The target is a bacterial aspartyl protease.

Target sequence: MGYNIFKMKENLQLKTRVKIANPTDISKYEEVDVIIDTGATFSVIKRERLKRLGISPIRKKKLKLANGDIIERDWGGACFIIEGKGEGVSDVIFAEENDTELLGLLSLEGMALSVDTKTGELKPIELFLL

Starting minibinder sequence: SMKEKIKKMRKKVKKILKELAKKYEFKLEEPPGGPLILHLTEKSKKRITIMVYVVPNYFAIFVYDEDDNLLKQGKAKSLKELRKALEKILQ

In silico complex, binder last:
Amino acid sequence: MGYNIFKMKENLQLKTRVKIANPTDISKYEEVDVIIDTGATFSVIKRERLKRLGISPIRKKKLKLANGDIIERDWGGACFIIEGKGEGVSDVIFAEENDTELLGLLSLEGMALSVDTKTGELKPIELFLL
Amino acid sequence: SMKEKIKKMRKKVKKILKELAKKYEFKLEEPPGGPLILHLTEKSKKRITIMVYVVPNYFAIFVYDEDDNLLKQGKAKSLKELRKALEKILQ
Repeated sequence: MGYNIFKMKENLQLKTRVKIANPTDISKYEEVDVIIDTGATFSVIKRERLKRLGISPIRKKKLKLANGDIIERDWGGACFIIEGKGEGVSDVIFAEENDTELLGLLSLEGMALSVDTKTGELKPIELFLL
Repeated sequence: SMKEKIKKMRKKVKKILKELAKKYEFKLEEPPGGPLILHLTEKSKKRITIMVYVVPNYFAIFVYDEDDNLLKQGKAKSLKELRKALEKILQ
């Protein structure tokens, strides 16, 4: 535990248990406890996990870091399932060795879920196609 | 099998996307094991890329701008809904 004026940040780190599957074979999945980070656009999942699930990169995606640097990461699609709450396909960034696995905003939207900022619970939302 | 069901449905979706690619001057891309993609060309009026994933009970649709920012995402539960949604996006 660090000496930090935001001690509550450690207690506010939201996690959920999610099933991650290849969209073409959702009967094969891995369950992961992941950090929910609504400040992250994309989910970040370990490359070896995605490889075991048969999920291959589609393209490289350019990502802009807070310091202004532009990096590239492999990118693809995975199915995310939270039992009793929702499921959906969303983009996933293939984690490099030092990246932290996390569930980002677009994956929550893909499952038609949002975070209730008061309780930290996942709640349903509506999705509309244009 | 589930894989055969997805393969069969993917073939039907691919036919729709080939028609739309020709109509709206997009290029159809089909990365192995990935989504079906309508990618913009120099001639496309809409400067977007559309990705469609075929899943057992629905189609997941993603629309990106030229910088790969996600503009829209959603689901369609039938081929009819899928075609209607794609036409609305592309027109």

Every structure here is generated by a model, and every effect on binding is a prediction made from those structures rather than a measurement.

The first design combines H39W, F62L and Y64W and is predicted to be neutral. W39 leans against target R59, which histidine only grazed. On strand 4, W64 reaches target F42 but gives up the tyrosine's hydrogen bond to target D91, and L62 rests more lightly than phenylalanine on target V89 and S90. Binder M51 also leaves target W75. Gains and losses may cancel, and the starting sequence remains the working design.

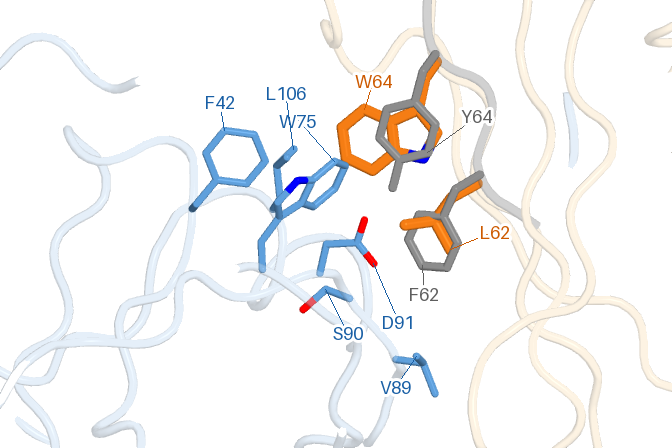
Y64W and F62L near target F42, W75, V89, S90 and D91, with old side chains in gray, new ones in orange and target residues in blue. Each close-up shows one of several predicted models, with close polar atoms joined by dashes; the text follows the consensus of the predictions, so the two can differ.

With the loop mutation P56E, the binder is more likely to bind, by the model. Glutamate lies against target I26 just as proline did, while nearby binder Y58 gains a hydrogen bond to target E87. Removing the rigid proline may let the loop and adjoining strand settle differently. P56E enters the working design.

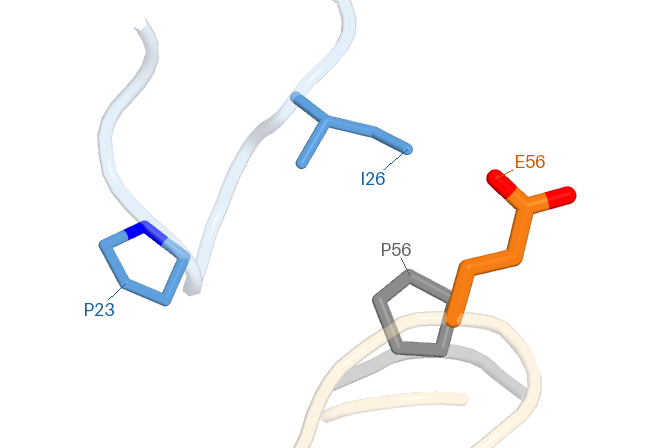
P56E beside target P23 and I26.

Together, I37V, A60W and Y64Q are predicted to be strongly deleterious, and the model cannot place the binder reliably. Previously, I37 brushed target I58, A60 sat against target V89, and Y64 lay on target W75 while hydrogen bonding to target D91. Tryptophan may crowd the alanine's site, and glutamine removes an aromatic face, but their effects cannot be separated.

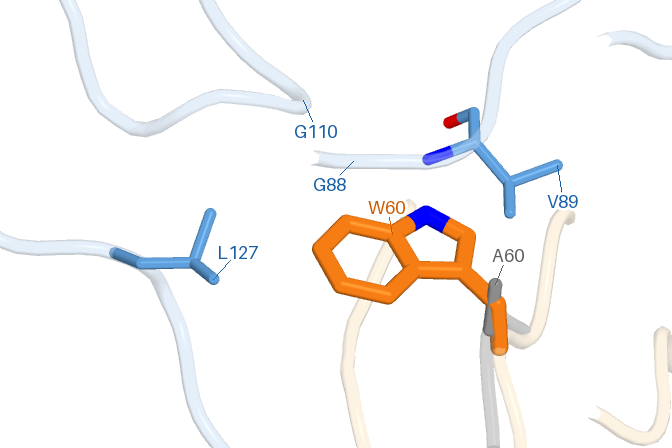
A60W among target G88, V89, G110 and L127.

The pair I6A and K72R is predicted to be beneficial. In helix 1, A6 loses the isoleucine's faint contact with target T24. On strand 5, R72 touches target L130 less than lysine did, and binder I89 leaves that leucine too. These reduced contacts do not explain the gain. Both mutations are carried forward.

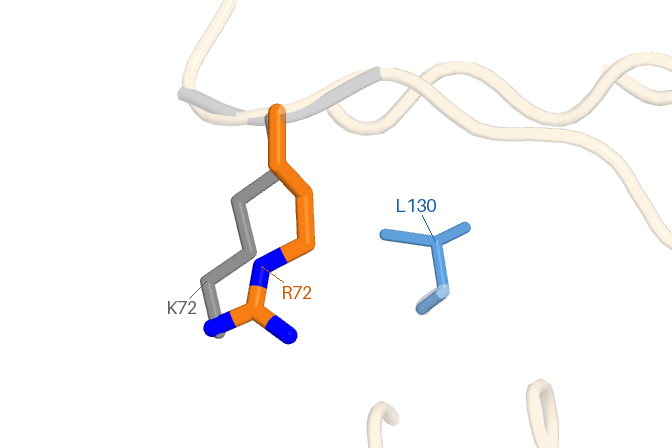
K72R beside target L130.

A design carrying M51F, Y53R and E56D is much less likely to bind, by the model, and has no dependable bound position. In the working design, M51 contacts target I58 and E56 skims target I26. Y53, on strand 3, nestles against target P23, G77 and V89 and hydrogen bonds to the G77 backbone. Putting a flexible, charged arginine on this largely nonpolar patch is a plausible cause, though the other mutations may contribute.

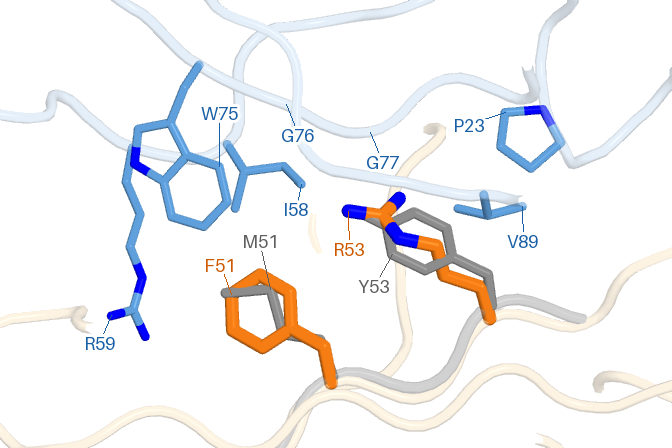
Y53R and M51F near target P23, I58, W75, G77 and V89.

T49E with V55H, both on strand 3, is predicted to be strongly deleterious. E49 forms a salt bridge with target R59, which threonine hardly reached. H55 presses on target I26, where valine sat lightly among target P23, I26, E87 and V89. Binder Y58 shifts from target E87 to V89, and binder Q73 loses its hydrogen bond to the backbone of target L106. The shifts suggest a disturbed fit that the salt bridge cannot offset.

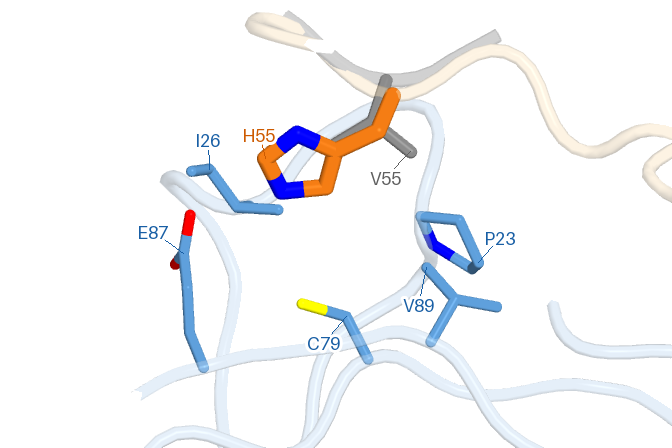
V55H among target P23, I26, C79, E87 and V89.

Combining D68S, R72K and G74A makes the binder far less likely to bind, by the model. In its loop, S68 keeps the backbone hydrogen bond to target K61 but loses the aspartate's salt bridge and packing with target R59. Binder M51 now contacts that arginine, while positions 72 and 74 lose their slight contact with target L130. The missing charge pair is a reasonable suspect, although replacing glycine could also strain the binder.

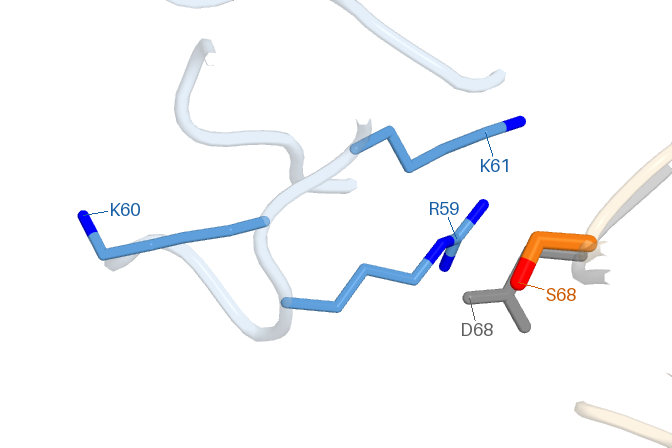
D68S alongside target R59, K60 and K61.

P35A leaves the prediction essentially unchanged. The loop proline rests on target I58, whereas alanine only just reaches it, so close packing here appears dispensable. The working design keeps proline.

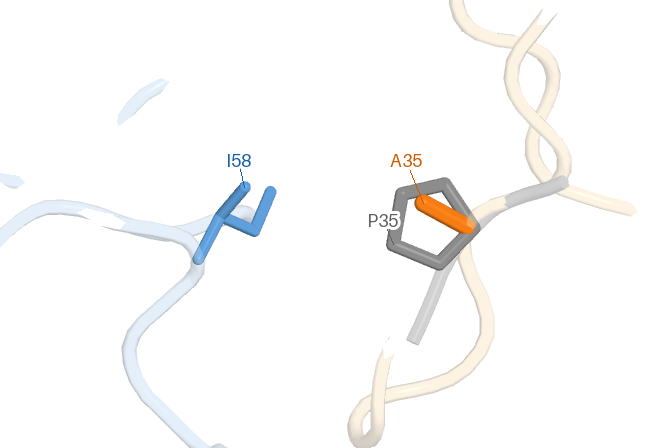
P35A next to target I58.

For V55W and K75D, the predicted effect is severely deleterious, with no trustworthy complex. Tryptophan may be too large for the valine's place near target P23 and I26. On strand 5, aspartate replaces a lysine that hydrogen bonds to the backbone of target E87, bringing a negative charge toward an acidic residue. Either could be responsible.

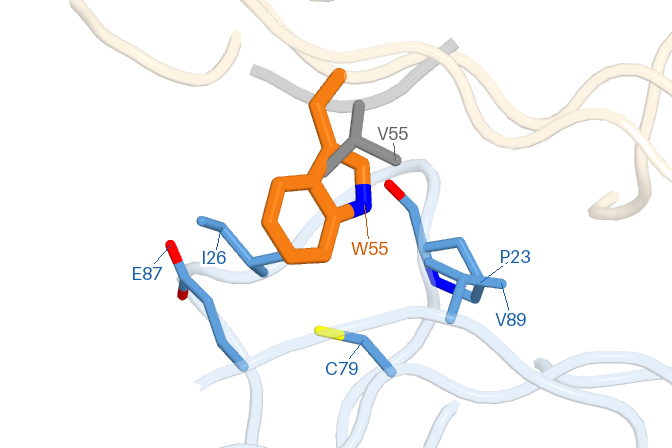
V55W amid target P23, I26, C79, E87 and V89.

Q73K together with K75L is predicted to be neutral. K73 trades the glutamine's hydrogen bond to the target L106 backbone for a salt bridge with target E109, while L75 abandons target E87. Elsewhere, binder G33 gains a backbone hydrogen bond to target N22, and binder L70 leaves target L106. The lysine at 75 thus seems replaceable, at least with these compensations. Neither mutation is kept.

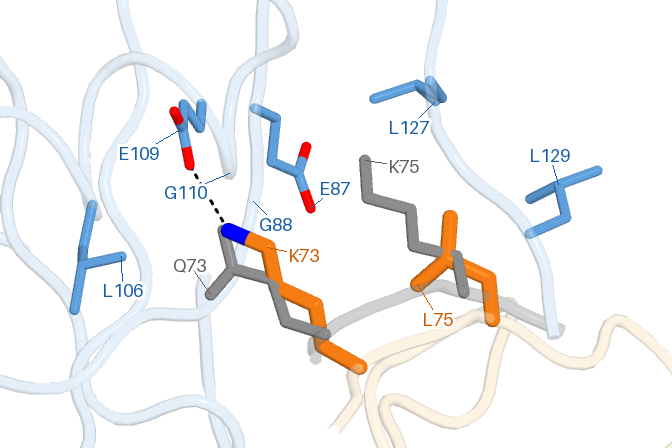
Q73K and K75L near target E87, L106 and E109.

V55L is about as likely to bind as the working design, by the model. Leucine makes firmer contact than valine with target P23 and V89, but binder Q73 loses its hydrogen bond to target L106. A somewhat larger aliphatic side chain appears to fit without net benefit, and valine stays.

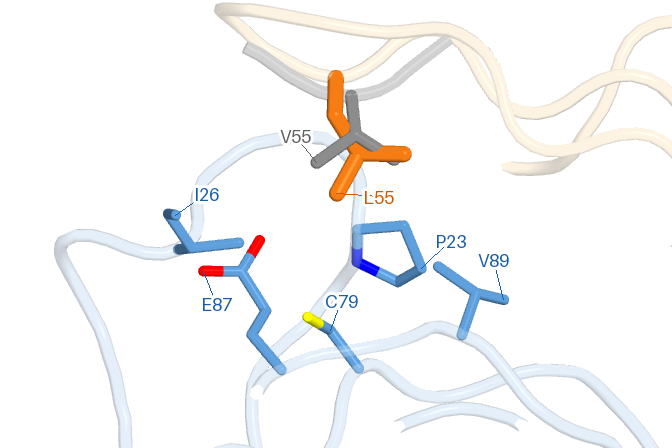
V55L facing target P23, I26 and V89.

On strand 4, I61K and F62L are predicted to be beneficial. K61 gives up the isoleucine's contact with target L130. L62 lightly spans target V89, S90 and D91, where phenylalanine pressed on V89 and S90, and binder V55 settles against target I26. The smaller leucine may let the strands seat better, but F62L also appeared in the neutral first design and cannot take the credit alone. Both join the working design.

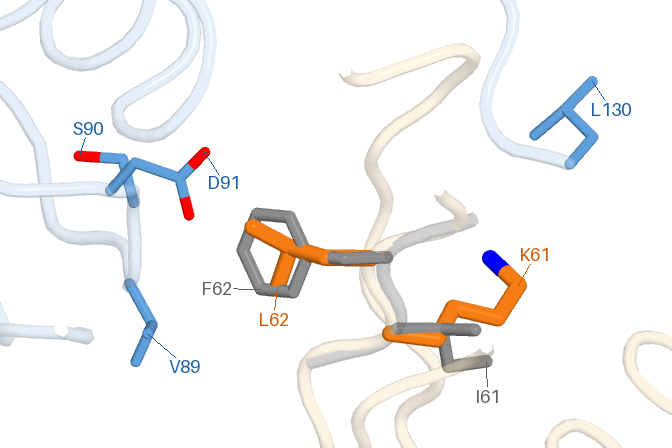
F62L and I61K with target V89, S90, D91 and L130.

On its own, V55H is predicted to be strongly deleterious. Histidine contacts target I26 as valine does, so the contacts offer little explanation. Since leucine was tolerated, a rigid, polar ring may suit this mostly nonpolar site poorly. V55H could therefore account for the earlier loss when it was paired with T49E.

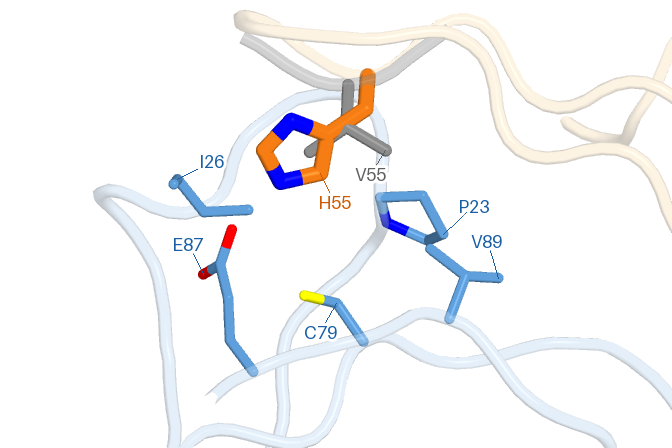
V55H near target P23, I26, E87 and V89.

A design with T49E, Y64H and L70P is more likely to bind, by the model. E49 again turns a marginal contact with target R59 into a salt bridge. The compact H64 packs less against target D91 than tyrosine did, yet retains the hydrogen bond to it and the contact with target W75. P70 keeps the leucine's contact with target L106, adds target F42 and may stiffen its loop. Binder M51 and V55 loosen from target I58 and I26, respectively. No single mutation can be credited, and all three are carried forward.

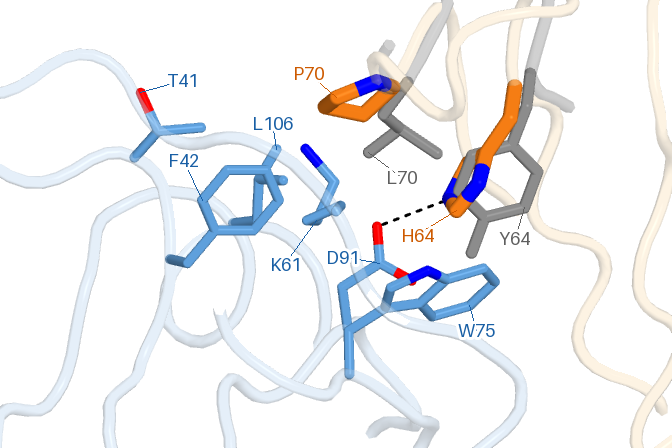
Y64H and L70P beside target F42, W75, D91 and L106.

Reversing an earlier mutation, R72K is predicted to be neutral. Neither side chain holds a lasting contact with the target in this background. This hints that the earlier gain owed more to I6A, and that R72K did not drive the loss alongside D68S and G74A. Arginine stays.

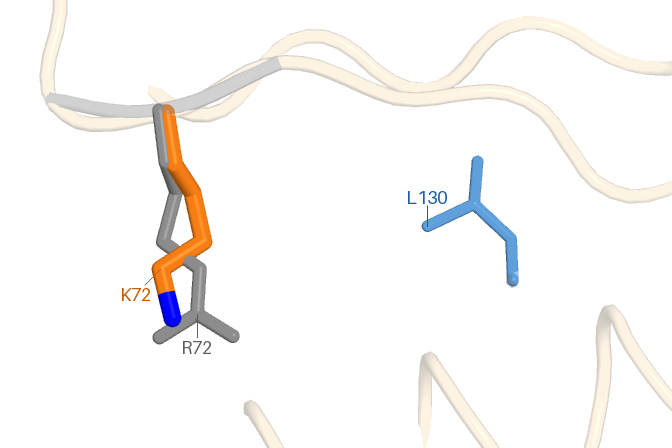
R72K near target L130.

P32H, V55A and Q73L make the binder less likely to bind, by the model. H32 loses the loop proline's light touch on target S56, and A55 only skims target P23 and T24. L73 lies against target S90 and L106 but cannot supply the glutamine's hydrogen bond to the L106 backbone. Binder D68 gains a salt bridge with target K61 while leaving target W75. The added nonpolar contact may not repay what is lost, though the cause is not isolated.

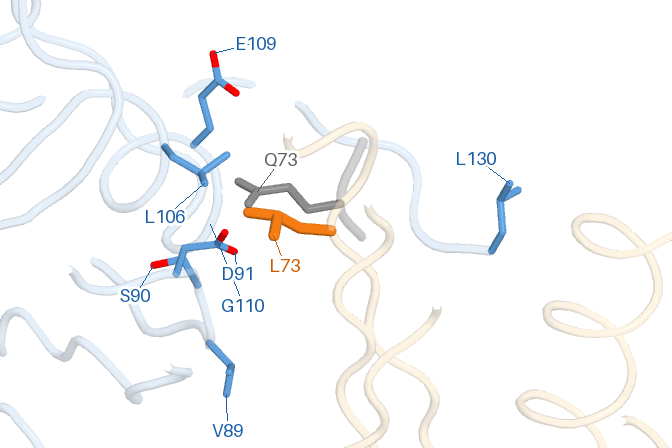
Q73L among target S90, L106, E109 and G110.

The predicted effect of E49S with A60Y is neutral. S49 loses the salt bridge to target R59, but binder E29 forms one instead. Y60 extends the alanine's contact with target V89 to G88, and binder V55 closes on target P23 and I26, while binder Y58 and K75 both release target E87. Position 60 can apparently hold an aromatic ring, so bulk alone may not explain the loss in the A60W design. The working design is unchanged.

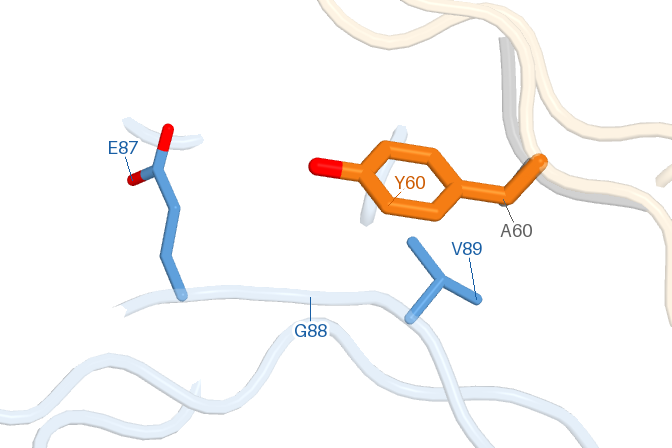
A60Y beside target E87, G88 and V89.

The combination E49S, H64Y and Q73F is predicted to be deleterious. S49 loses the salt bridge to target R59, this time with no new partner stepping in. Y64 keeps the histidine's interactions with target W75 and D91 and packs more closely on D91. F73, like leucine before it, replaces a hydrogen bond with nonpolar contact against target S90 and L106. Binder M51 and V55 regain target I58 and I26, yet the lost polar interactions may matter more.

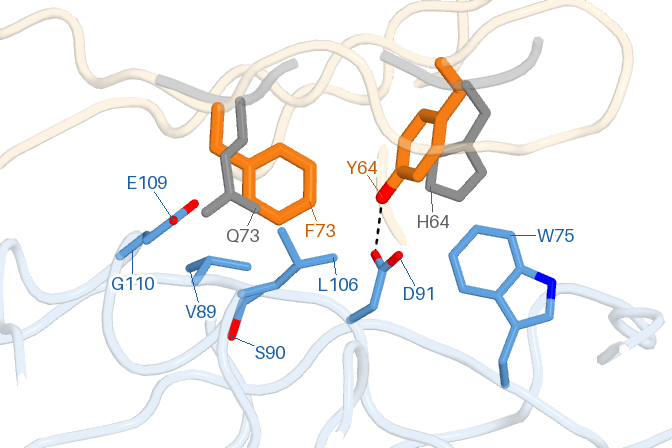
Q73F and H64Y near target W75, S90, D91 and L106.

The best design overall carries I6A, T49E, P56E, I61K, F62L, Y64H, L70P and K72R. By the model, it is much more likely to bind than the starting sequence, and its interface is predicted with confidence.

Final sequence: SMKEKAKKMRKKVKKILKELAKKYEFKLEEPPGGPLILHLTEKSKKRIEIMVYVVENYFAKLVHDEDDNPLRQGKAKSLKELRKALEKILQ

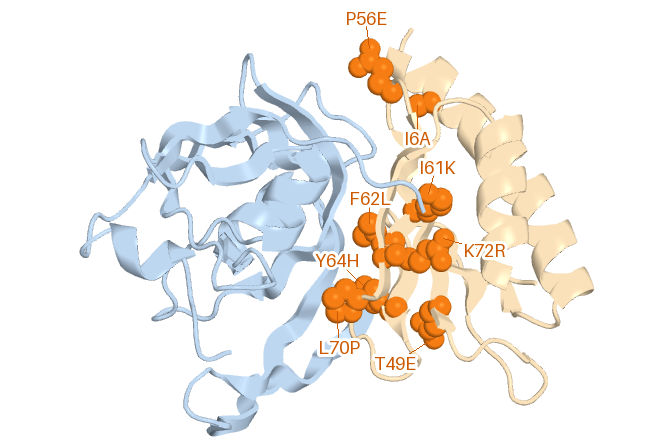
The final complex, with the target in pale blue, the binder in pale orange and side chains that differ from the start as orange spheres.

The predictions favor a binder whose strands 3 to 5 and adjoining loops cover the target's nonpolar patches and pair with the polar groups around them. Binder Y53 supplies an aromatic ring against target P23, G77 and V89, with alanine or tyrosine at 60 and leucine at 62 also covering V89. Position 55 suits valine or leucine, and the loop does better with glutamate than proline at 56. Position 64 suits a ring that can lie on target W75 and hydrogen bond to target D91, as histidine and tyrosine do, with binder M51 also against W75. Binder P70 covers target F42 and L106. Acidic side chains at 49 and 68 are favored opposite target R59. Binder Y58 and K75 hydrogen bond to target E87, though these bonds appear exchangeable, and position 73 seems to prefer a polar donor, glutamine for the target L106 backbone or lysine for target E109.

The clearest thing to avoid, by the model, is histidine at binder position 55. Tryptophan at 55 or 60, arginine at 53, glutamine at 64, serine at 68, aspartate at 75 and nonpolar residues at 73 also warrant caution, although each appears only alongside other mutations.